# Nanobody replacements against a UPF0033 domain

The target is a UPF0033 domain-containing protein from Aquificota: MGRVIRLDVRDMEPPQPLVEISRRLGELEEGDRLEVLGSRPFVNLIPRLEELGFKYSIEEVEEGYLLTVER

The starting binder is a 125-residue nanobody: QVQLVESGGGLVQTGGSLRLSCAASGRVDSIIEVGWFRQAPGKEREFVSSIFLEDDETFYANSVKGRFTISRDNAKNTVYLQMNSLKAEDTAVYYCAALEIVLYDDDEDSMKLYWGQGTQVTVSS

Co-folded model of the target and the binder:
């Protein structure tokens, strides 16, 4: 069983959300999961996740948007 | 535009060492991370290592931890991958990648990746 890394970027100013997400993606090992809570649905991030070979899902939740990423 | 040129690949015996270089040129001001990926014949491209340029924080795939070291030289806009204790499964084309954060409009930014053309590493018994 892997780790779950949780990140809340709702109160960060651009470009810090993407910087922090990229940093956490670098930590992600097979079996780990990254969960990111943000204010927007992460649309511009998706092509990069696919290019880098990550699996992901995006869910609208009460607090905003939850991005889940696995290696 | 950002251009990446890899060098340092070659043929080496098991247990040997190689040092790869990735020289970056062009519009490099907004690059936040540089890393290495590799692709062996018949396999998907996989992450090897990366370094964040702001603070030199480094990351490694489990398969290379303890054997590979990523570093950089700011004066030359160059990132290095020192590969020690090489194994046959390290045989692959190694690609340098640079990650840029791009601001497209007032309310959103995005990531952009630049790739080198690759350098062949072959590890033989």
């Amino acid at each position: 069983m892997g780790r779950v890394i949780r990140l809340d970027v709702r109160d960060m100013e651009p470009p810090q959300p993407l910087v922090e997400i990229s940093r956490r993606l670098g930590e992600l090992e097979e079996g780990d999961r990254l969960e990111v809570l943000g204010s927007r649905p992460f649309v511009n991030l998706i092509p990069r996740l696919e290019e880098l070979g990550f699996k992901y899902s995006i869910e609208e939740v009460e607090e905003g948007y939850l991005l889940t990423v696995e290696r | 535009q950002v251009q990446l040129v890899e060098s340092g690949g070659g043929l080496v015996q098991t247990g040997g060492s190689l040092r790869l270089s990735c020289a970056a040129s062009g519009r490099v001001d907004s690059i936040i991370e540089v890393g290495w990926f590799r692709q062996a014949p018949g396999k998907e491209r996989e992450f090897v290592s990366s370094i964040f340029l702001e603070d030199d924080e480094t990351f490694y795939a489990n398969s290379v931890k303890g054997r590979f070291t990523i570093s950089r030289d700011n004066a030359k806009n160059t990132v290095y991958l020192q590969m020690n204790s090489l194994k046959a499964e390290d045989t692959a084309v190694y690609y340098c990648a640079a990650l840029e954060i791009v601001l497209y409009d007032d309310d959103e930014d995005s990531m952009k990746l630049y790739w080198g053309q690759g350098t062949q590493v072959t590890v033989s018994s």

The site is largely helical. The binder's CDR2 faces target Ser22, Arg23, Gly26 and Glu27, while CDR3 reaches target Pro15, Leu18, Val19 and the stretch from Asn44 to Leu52. Numbering is sequential along each chain, not an antibody scheme.

All structures and outcomes here come from computation, with nothing measured in a lab. Each candidate is made from and compared with the template, the best design so far. Residues belong to the binder unless marked as the target's.

## p.Glu57Arg

Q: Glu57 in CDR2 forms a salt bridge with target Arg23 but lies near the like-charged target Glu27. Should p.Glu57Arg be avoided?

A: Yes, predicted binding drops sharply, and no reliable pose emerges. Facing target Arg23 with a positive charge probably costs more than pairing with target Glu27 could repay.

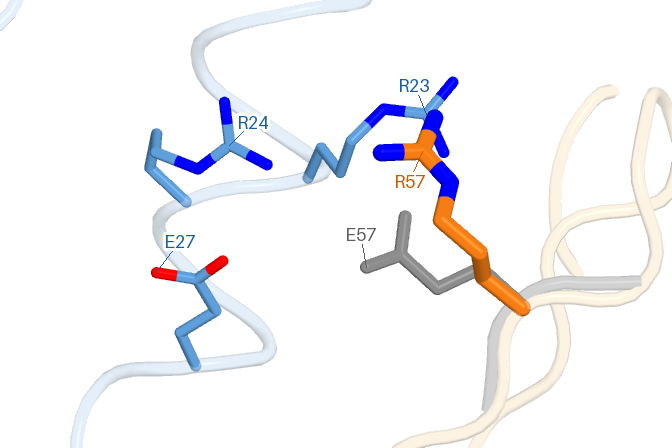
p.Glu57Arg laid onto the template's pose near target Arg23, Arg24 and Glu27, with the old side chain gray, the new one orange and target residues blue. Only one of the repeated predictions is pictured each time, with dashes for its possible hydrogen bonds; only those that persist from model to model count as bonds in the text.

## p.Asp55Asn

Q: Asp55 in CDR2 also pairs with target Arg23. Is predicted binding worse or better with p.Asp55Asn?

A: Much worse, and the binder's placement becomes uncertain. Asparagine is similar in size but neutral, so the charge itself seems to matter.

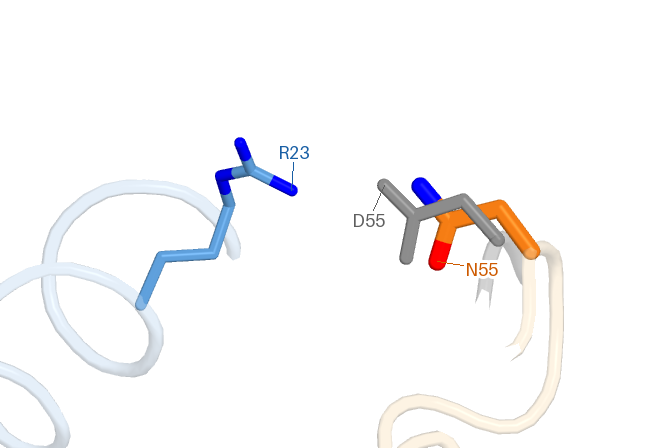
p.Asp55Asn beside target Arg23.

## p.Tyr104Asp

Q: Tyr104 in CDR3 makes no lasting target contact. Is modelled binding tighter or looser after p.Tyr104Asp?

A: Neither, really, so the template stays. Asp104 also makes no lasting contact, which may explain the tolerance. Asp107 loses its salt bridge to target Arg40, while Glu108 settles against that arginine and Trp115 against target Glu51.

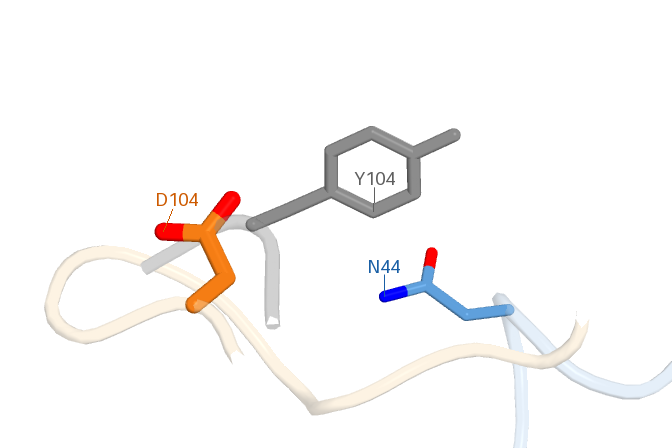
p.Tyr104Asp with target Asn44.

## p.Glu54Asp, p.Ser110Gly and p.Leu113Tyr

Q: Glu54 in CDR2 pairs with target Arg23. In CDR3, Ser110 touches target Asn44, and Leu113 meets target Arg48, Glu51 and Leu52. In which direction do these replacements push predicted binding?

A: Steeply downward, with no dependable pose. Tyrosine may crowd the target helix, or glycine may loosen the loop, but the effects cannot be separated.

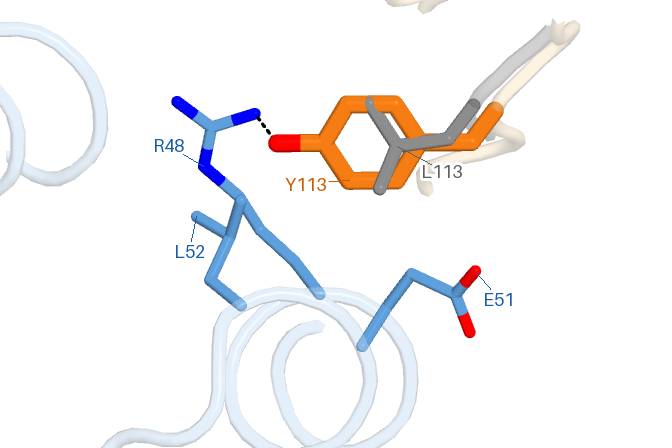
p.Leu113Tyr with target Arg48, Glu51 and Leu52.

## p.Leu99Tyr

Q: Leu99 in CDR3 only grazes target Ser22. Should p.Leu99Tyr be considered a gain-of-binding variant?

A: No, it is predicted to lose binding heavily, and its pose is unresolved. There may be too little room for an aromatic ring.

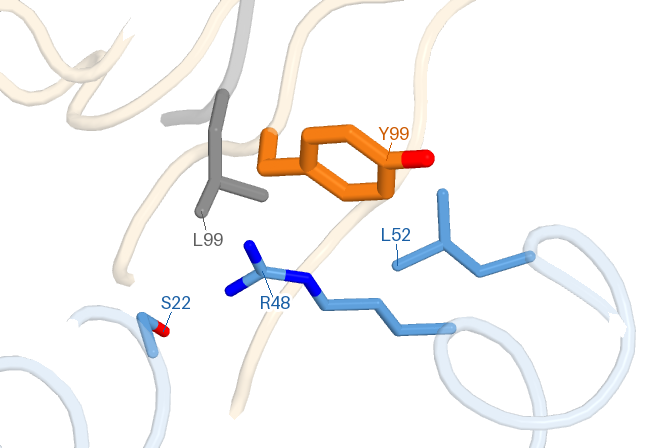
p.Leu99Tyr with target Ser22, Arg48 and Leu52.

## p.Asp109Asn

Q: Asp109 in CDR3 rests against target Leu18. Is the p.Asp109Asn variant predicted to bind more strongly?

A: No, it appears to bind more weakly and has no reliable pose. Negative charge may help here, though contact with a leucine does not explain why.

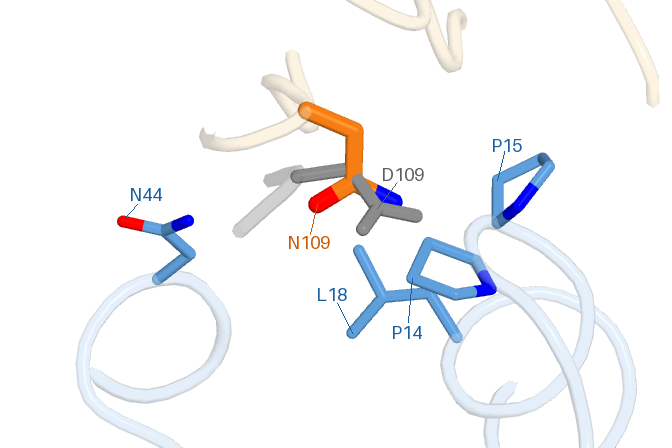
p.Asp109Asn with target Pro14, Pro15, Leu18 and Asn44.

## p.Phe52Gln

Q: Phe52 in CDR2 lies against target Ser22 and Arg23. Should p.Phe52Gln be avoided?

A: Yes, computed binding falls a long way, leaving the pose uncertain. A flexible, polar side chain probably cannot cover the helix as the flat ring does.

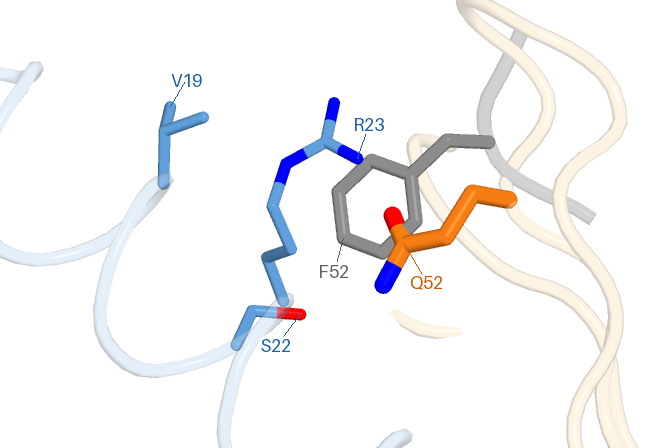
p.Phe52Gln with target Val19, Ser22 and Arg23.

## p.Phe52Gln, p.Ile101Val and p.Met111Leu

Q: Phe52 covers target Ser22 and Arg23. In CDR3, Ile101 touches target Pro15, Leu18 and Val19, while Met111 touches target Leu18, Leu45 and Arg48, hydrogen-bonding to the last through the backbone. Is predicted binding worse or better with these replacements?

A: Far worse, with no trustworthy pose. p.Phe52Gln already does this alone, so little is learned about the other two.

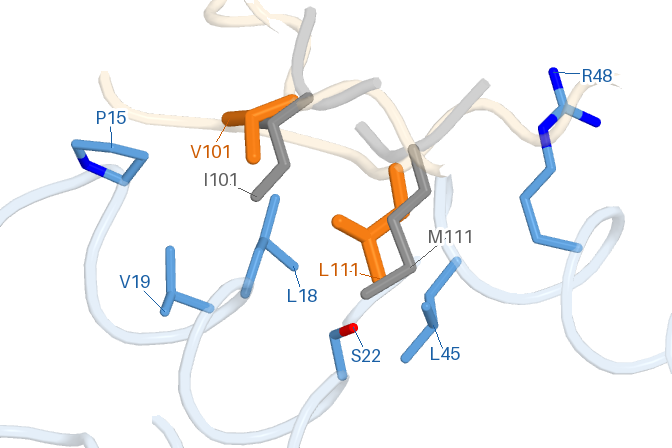
p.Met111Leu and p.Ile101Val with target Pro15, Leu18, Val19, Leu45 and Arg48.

## p.Glu33Asn, p.Glu54Asp and p.Leu113Val

Q: Glu33 in CDR1 hydrogen-bonds to target Ser22, Glu54 pairs with target Arg23, and Leu113 meets target Arg48, Glu51 and Leu52. Is modelled binding tighter or looser after these replacements?

A: Tighter, and this candidate becomes the template. Asn33 has no stable contact, Asp54 keeps the salt bridge, and Val113 retains target Glu51 and Leu52.

Phe52 now reaches target Gly26, and Asn62 and Glu108 hydrogen-bond to target Glu30 and Asn44, respectively. Ile32 leaves target Val19, Phe59 leaves target Arg23, and Met111 loses its backbone hydrogen bond. Shorter side chains may let the binder settle differently, but no single replacement earns the credit.

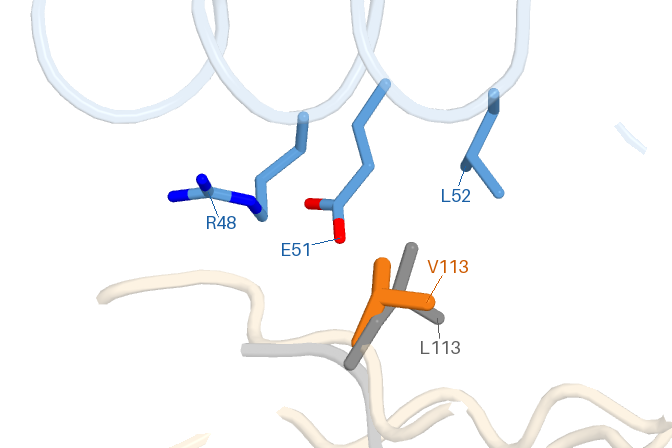
p.Leu113Val with target Arg48, Glu51 and Leu52.

## p.Asp109Met, p.Met111Glu and p.Val113Asp

Q: Asp109 touches target Leu18, Met111 now meets target Ser22, Leu45 and Arg48, and Val113 meets target Glu51 and Leu52. In which direction do these replacements push predicted binding?

A: Far downward, without a credible pose. Possible causes include placing acids against target leucines, repelling target Glu51 and removing the charge at 109.

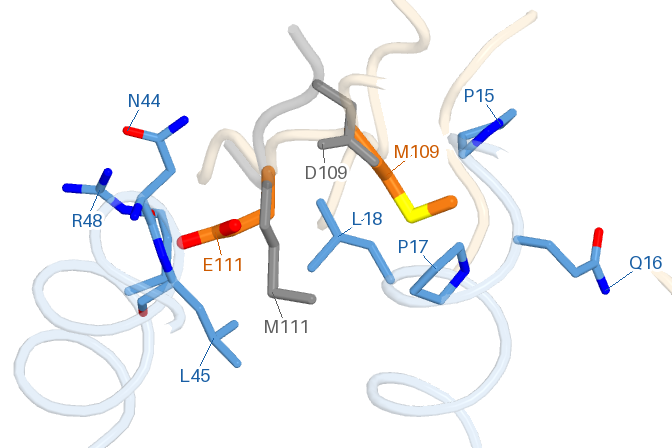
p.Asp109Met and p.Met111Glu laid onto the template's pose near target Pro15, Leu18, Leu45 and Arg48.

## p.Asp109Glu

Q: Asp109 rests against target Leu18. Should p.Asp109Glu be considered a gain-of-binding variant?

A: Yes, it gains predicted binding and becomes the template. Glu109 keeps target Leu18 and adds target Pro14, Pro15 and Pro17. The extra methylene probably lets it reach these rings while preserving the charge.

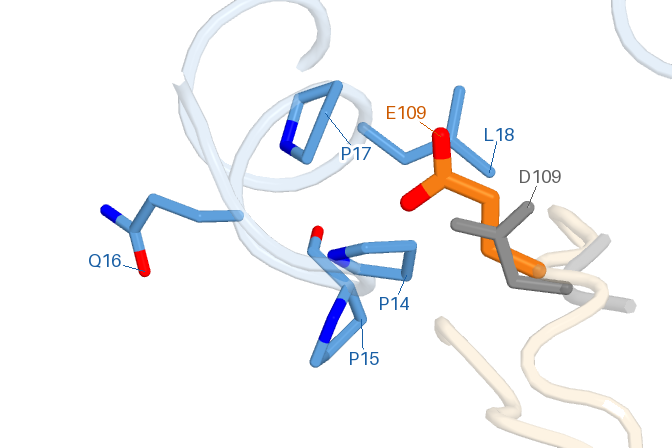
p.Asp109Glu with target Pro14, Pro15, Pro17 and Leu18.

## p.Phe52Asn

Q: Phe52 covers target Ser22, Arg23 and Gly26. Is the p.Phe52Asn variant predicted to bind more strongly?

A: No, it appears to bind far more weakly. Asn52 only brushes target Arg23 and Glu27, and Glu57 loses its salt bridge. Ser50 hydrogen-bonds to the backbone of target Gly26 and Leu99 reaches target Leu52, but these apparently cannot make up for the ring.

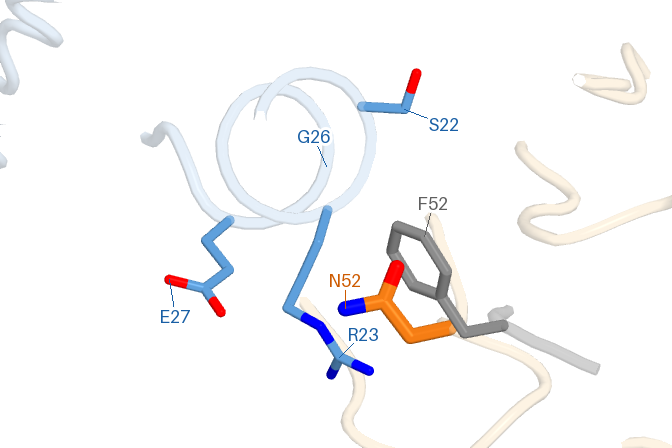
p.Phe52Asn with target Ser22, Arg23, Gly26 and Glu27.

## p.Phe59Met, p.Ser110Lys and p.Val113Ile

Q: Phe59 in CDR2 lies on target Gly26 and Glu27, Ser110 now grazes target Leu18, and Val113 meets target Glu51 and Leu52. Should these replacements be avoided?

A: As a set, yes: predicted binding drops. Met59 shifts to target Glu27 and Glu29, Lys110 skims target Leu18 and Asn44, and Ile113 adds target Arg48. Phe52 loses target Ser22. That loss or the added positive charge may contribute, but neither is isolated.

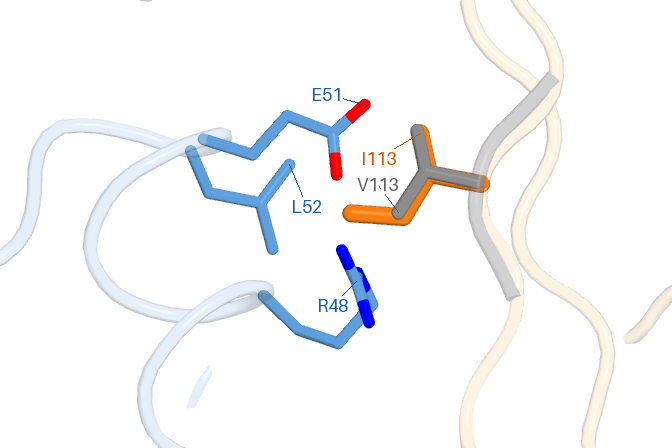
p.Val113Ile with target Arg48, Glu51 and Leu52.

## p.Ser110Glu

Q: Ser110 makes only glancing contact with target Leu18. Is predicted binding worse or better with p.Ser110Glu?

A: Better, and the replacement joins the template. Glu110 touches target Leu18 just as lightly, so contacts do not explain the gain. Longer-range attraction to target arginines is one possibility.

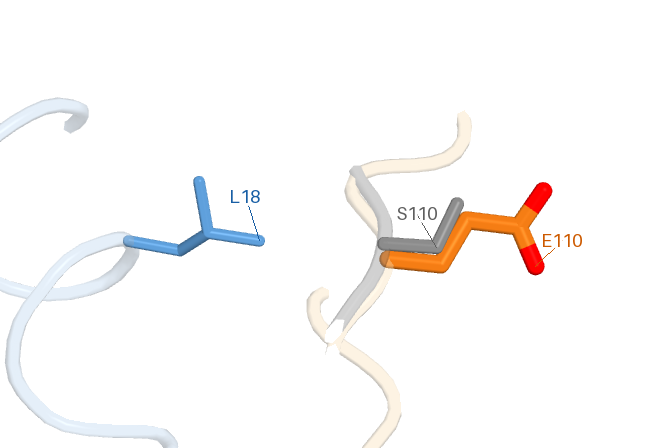
p.Ser110Glu beside target Leu18.

## p.Phe52Trp, p.Glu109Arg and p.Glu110Ile

Q: Phe52 covers target Ser22, Arg23 and Gly26. Glu109 lies along target Pro14, Pro15, Pro17 and Leu18, and Glu110 grazes that leucine. Is modelled binding tighter or looser after these replacements?

A: Much looser, with no reliable pose. Losing both acids may be responsible, as may the larger ring, so tryptophan cannot be judged alone.

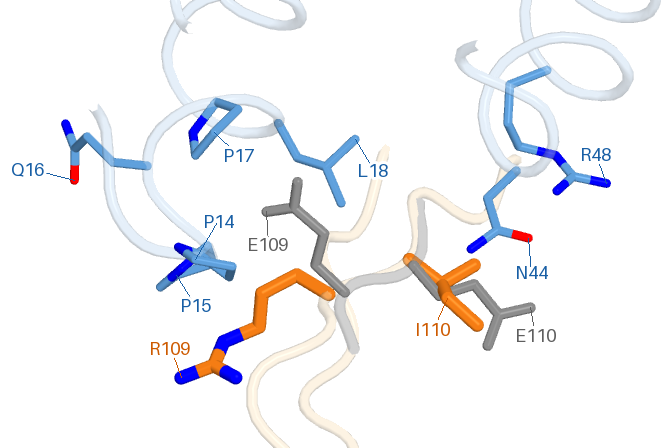
p.Glu109Arg and p.Glu110Ile with target Pro14, Pro15, Pro17, Leu18, Asn44 and Arg48.

## p.Phe52Asn with Glu110 present

Q: Phe52 still covers target Ser22, Arg23 and Gly26. In which direction does p.Phe52Asn push predicted binding in this template?

A: Sharply downward. Asn52 merely skims target Arg23, Gly26 and Glu27. The Ser50 and Leu99 contacts reappear, and Asn62 rests against target Glu30. Glu57 keeps its salt bridge this time, which points to the missing ring as the main cause.

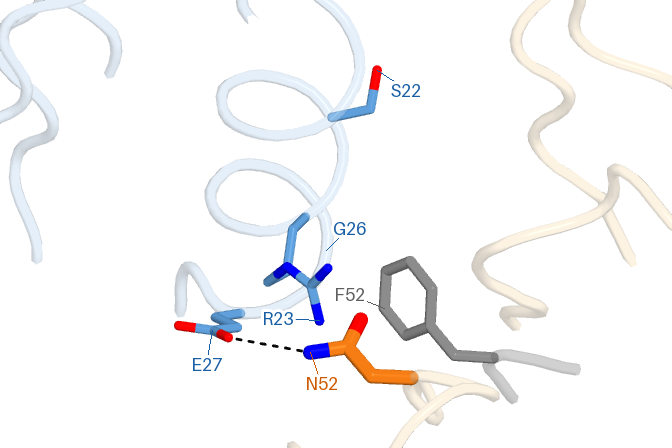
p.Phe52Asn with target Ser22, Arg23, Gly26 and Glu27.

## p.Leu99Tyr, p.Leu103Tyr and p.Val113Met

Q: In CDR3, Leu99 grazes target Ser22, Leu103 touches target Pro14 and Pro15, and Val113 meets target Glu51 and Leu52. Should this combination be considered a gain-of-binding variant?

A: No, it loses much of its predicted binding. Tyr99 presses against target Ser22 and hydrogen-bonds to its backbone, Tyr103 keeps the prolines, Met113 adds target Arg48, and Asp107 gains a backbone hydrogen bond with target Arg40. However, Phe52 loses target Ser22 and Met111 loses target Leu45. Crowding by Tyr99 is plausible, since it is also unfavorable alone.

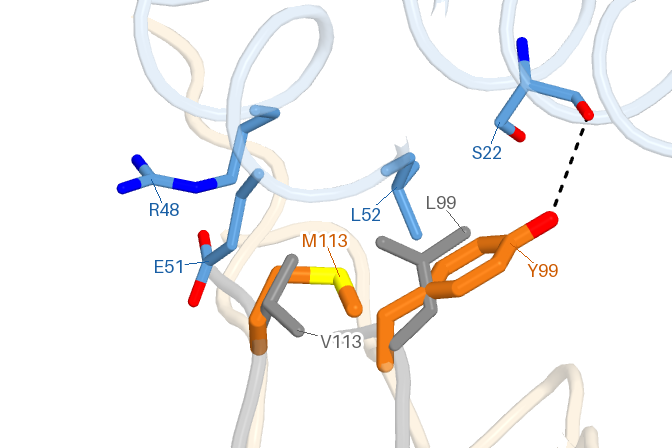
p.Val113Met and p.Leu99Tyr with target Ser22, Arg48, Glu51 and Leu52.

## The overall best design

The best design carries p.Glu33Asn, p.Glu54Asp, p.Asp109Glu, p.Ser110Glu and p.Leu113Val. It is predicted to bind far better than the starting nanobody, with a confidently modelled interface.

Its sequence is: QVQLVESGGGLVQTGGSLRLSCAASGRVDSIINVGWFRQAPGKEREFVSSIFLDDDETFYANSVKGRFTISRDNAKNTVYLQMNSLKAEDTAVYYCAALEIVLYDDDEEEMKVYWGQGTQVTVSS

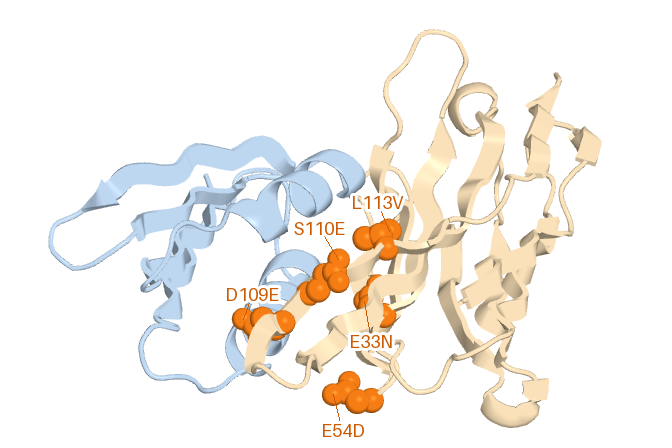
The final complex, with the target pale blue, the binder pale orange and the side chains that differ from the start as orange spheres.

## What this target wants

The predictions favor acids at 54, 55 and 57 around target Arg23, with Phe52 covering the adjacent helix surface. In CDR3 they favor glutamate at 109, along the target prolines, and at 110.

Nonpolar Ile101, Leu103, Met111 and Val113 cover the target's prolines, Leu18, Val19, Leu45 and Leu52, though none is varied alone. The framework adds Phe37 against target Leu52, Lys65 paired with target Glu29, and Arg45 and Trp115 hydrogen-bonded to target Glu51.

The predictions argue against neutralizing Asp55, reversing the charge at 57, putting asparagine at 109, placing a polar amide at 52 or enlarging Leu99 to tyrosine. Residues bulkier than valine at 113 fare worse too, but only in combinations.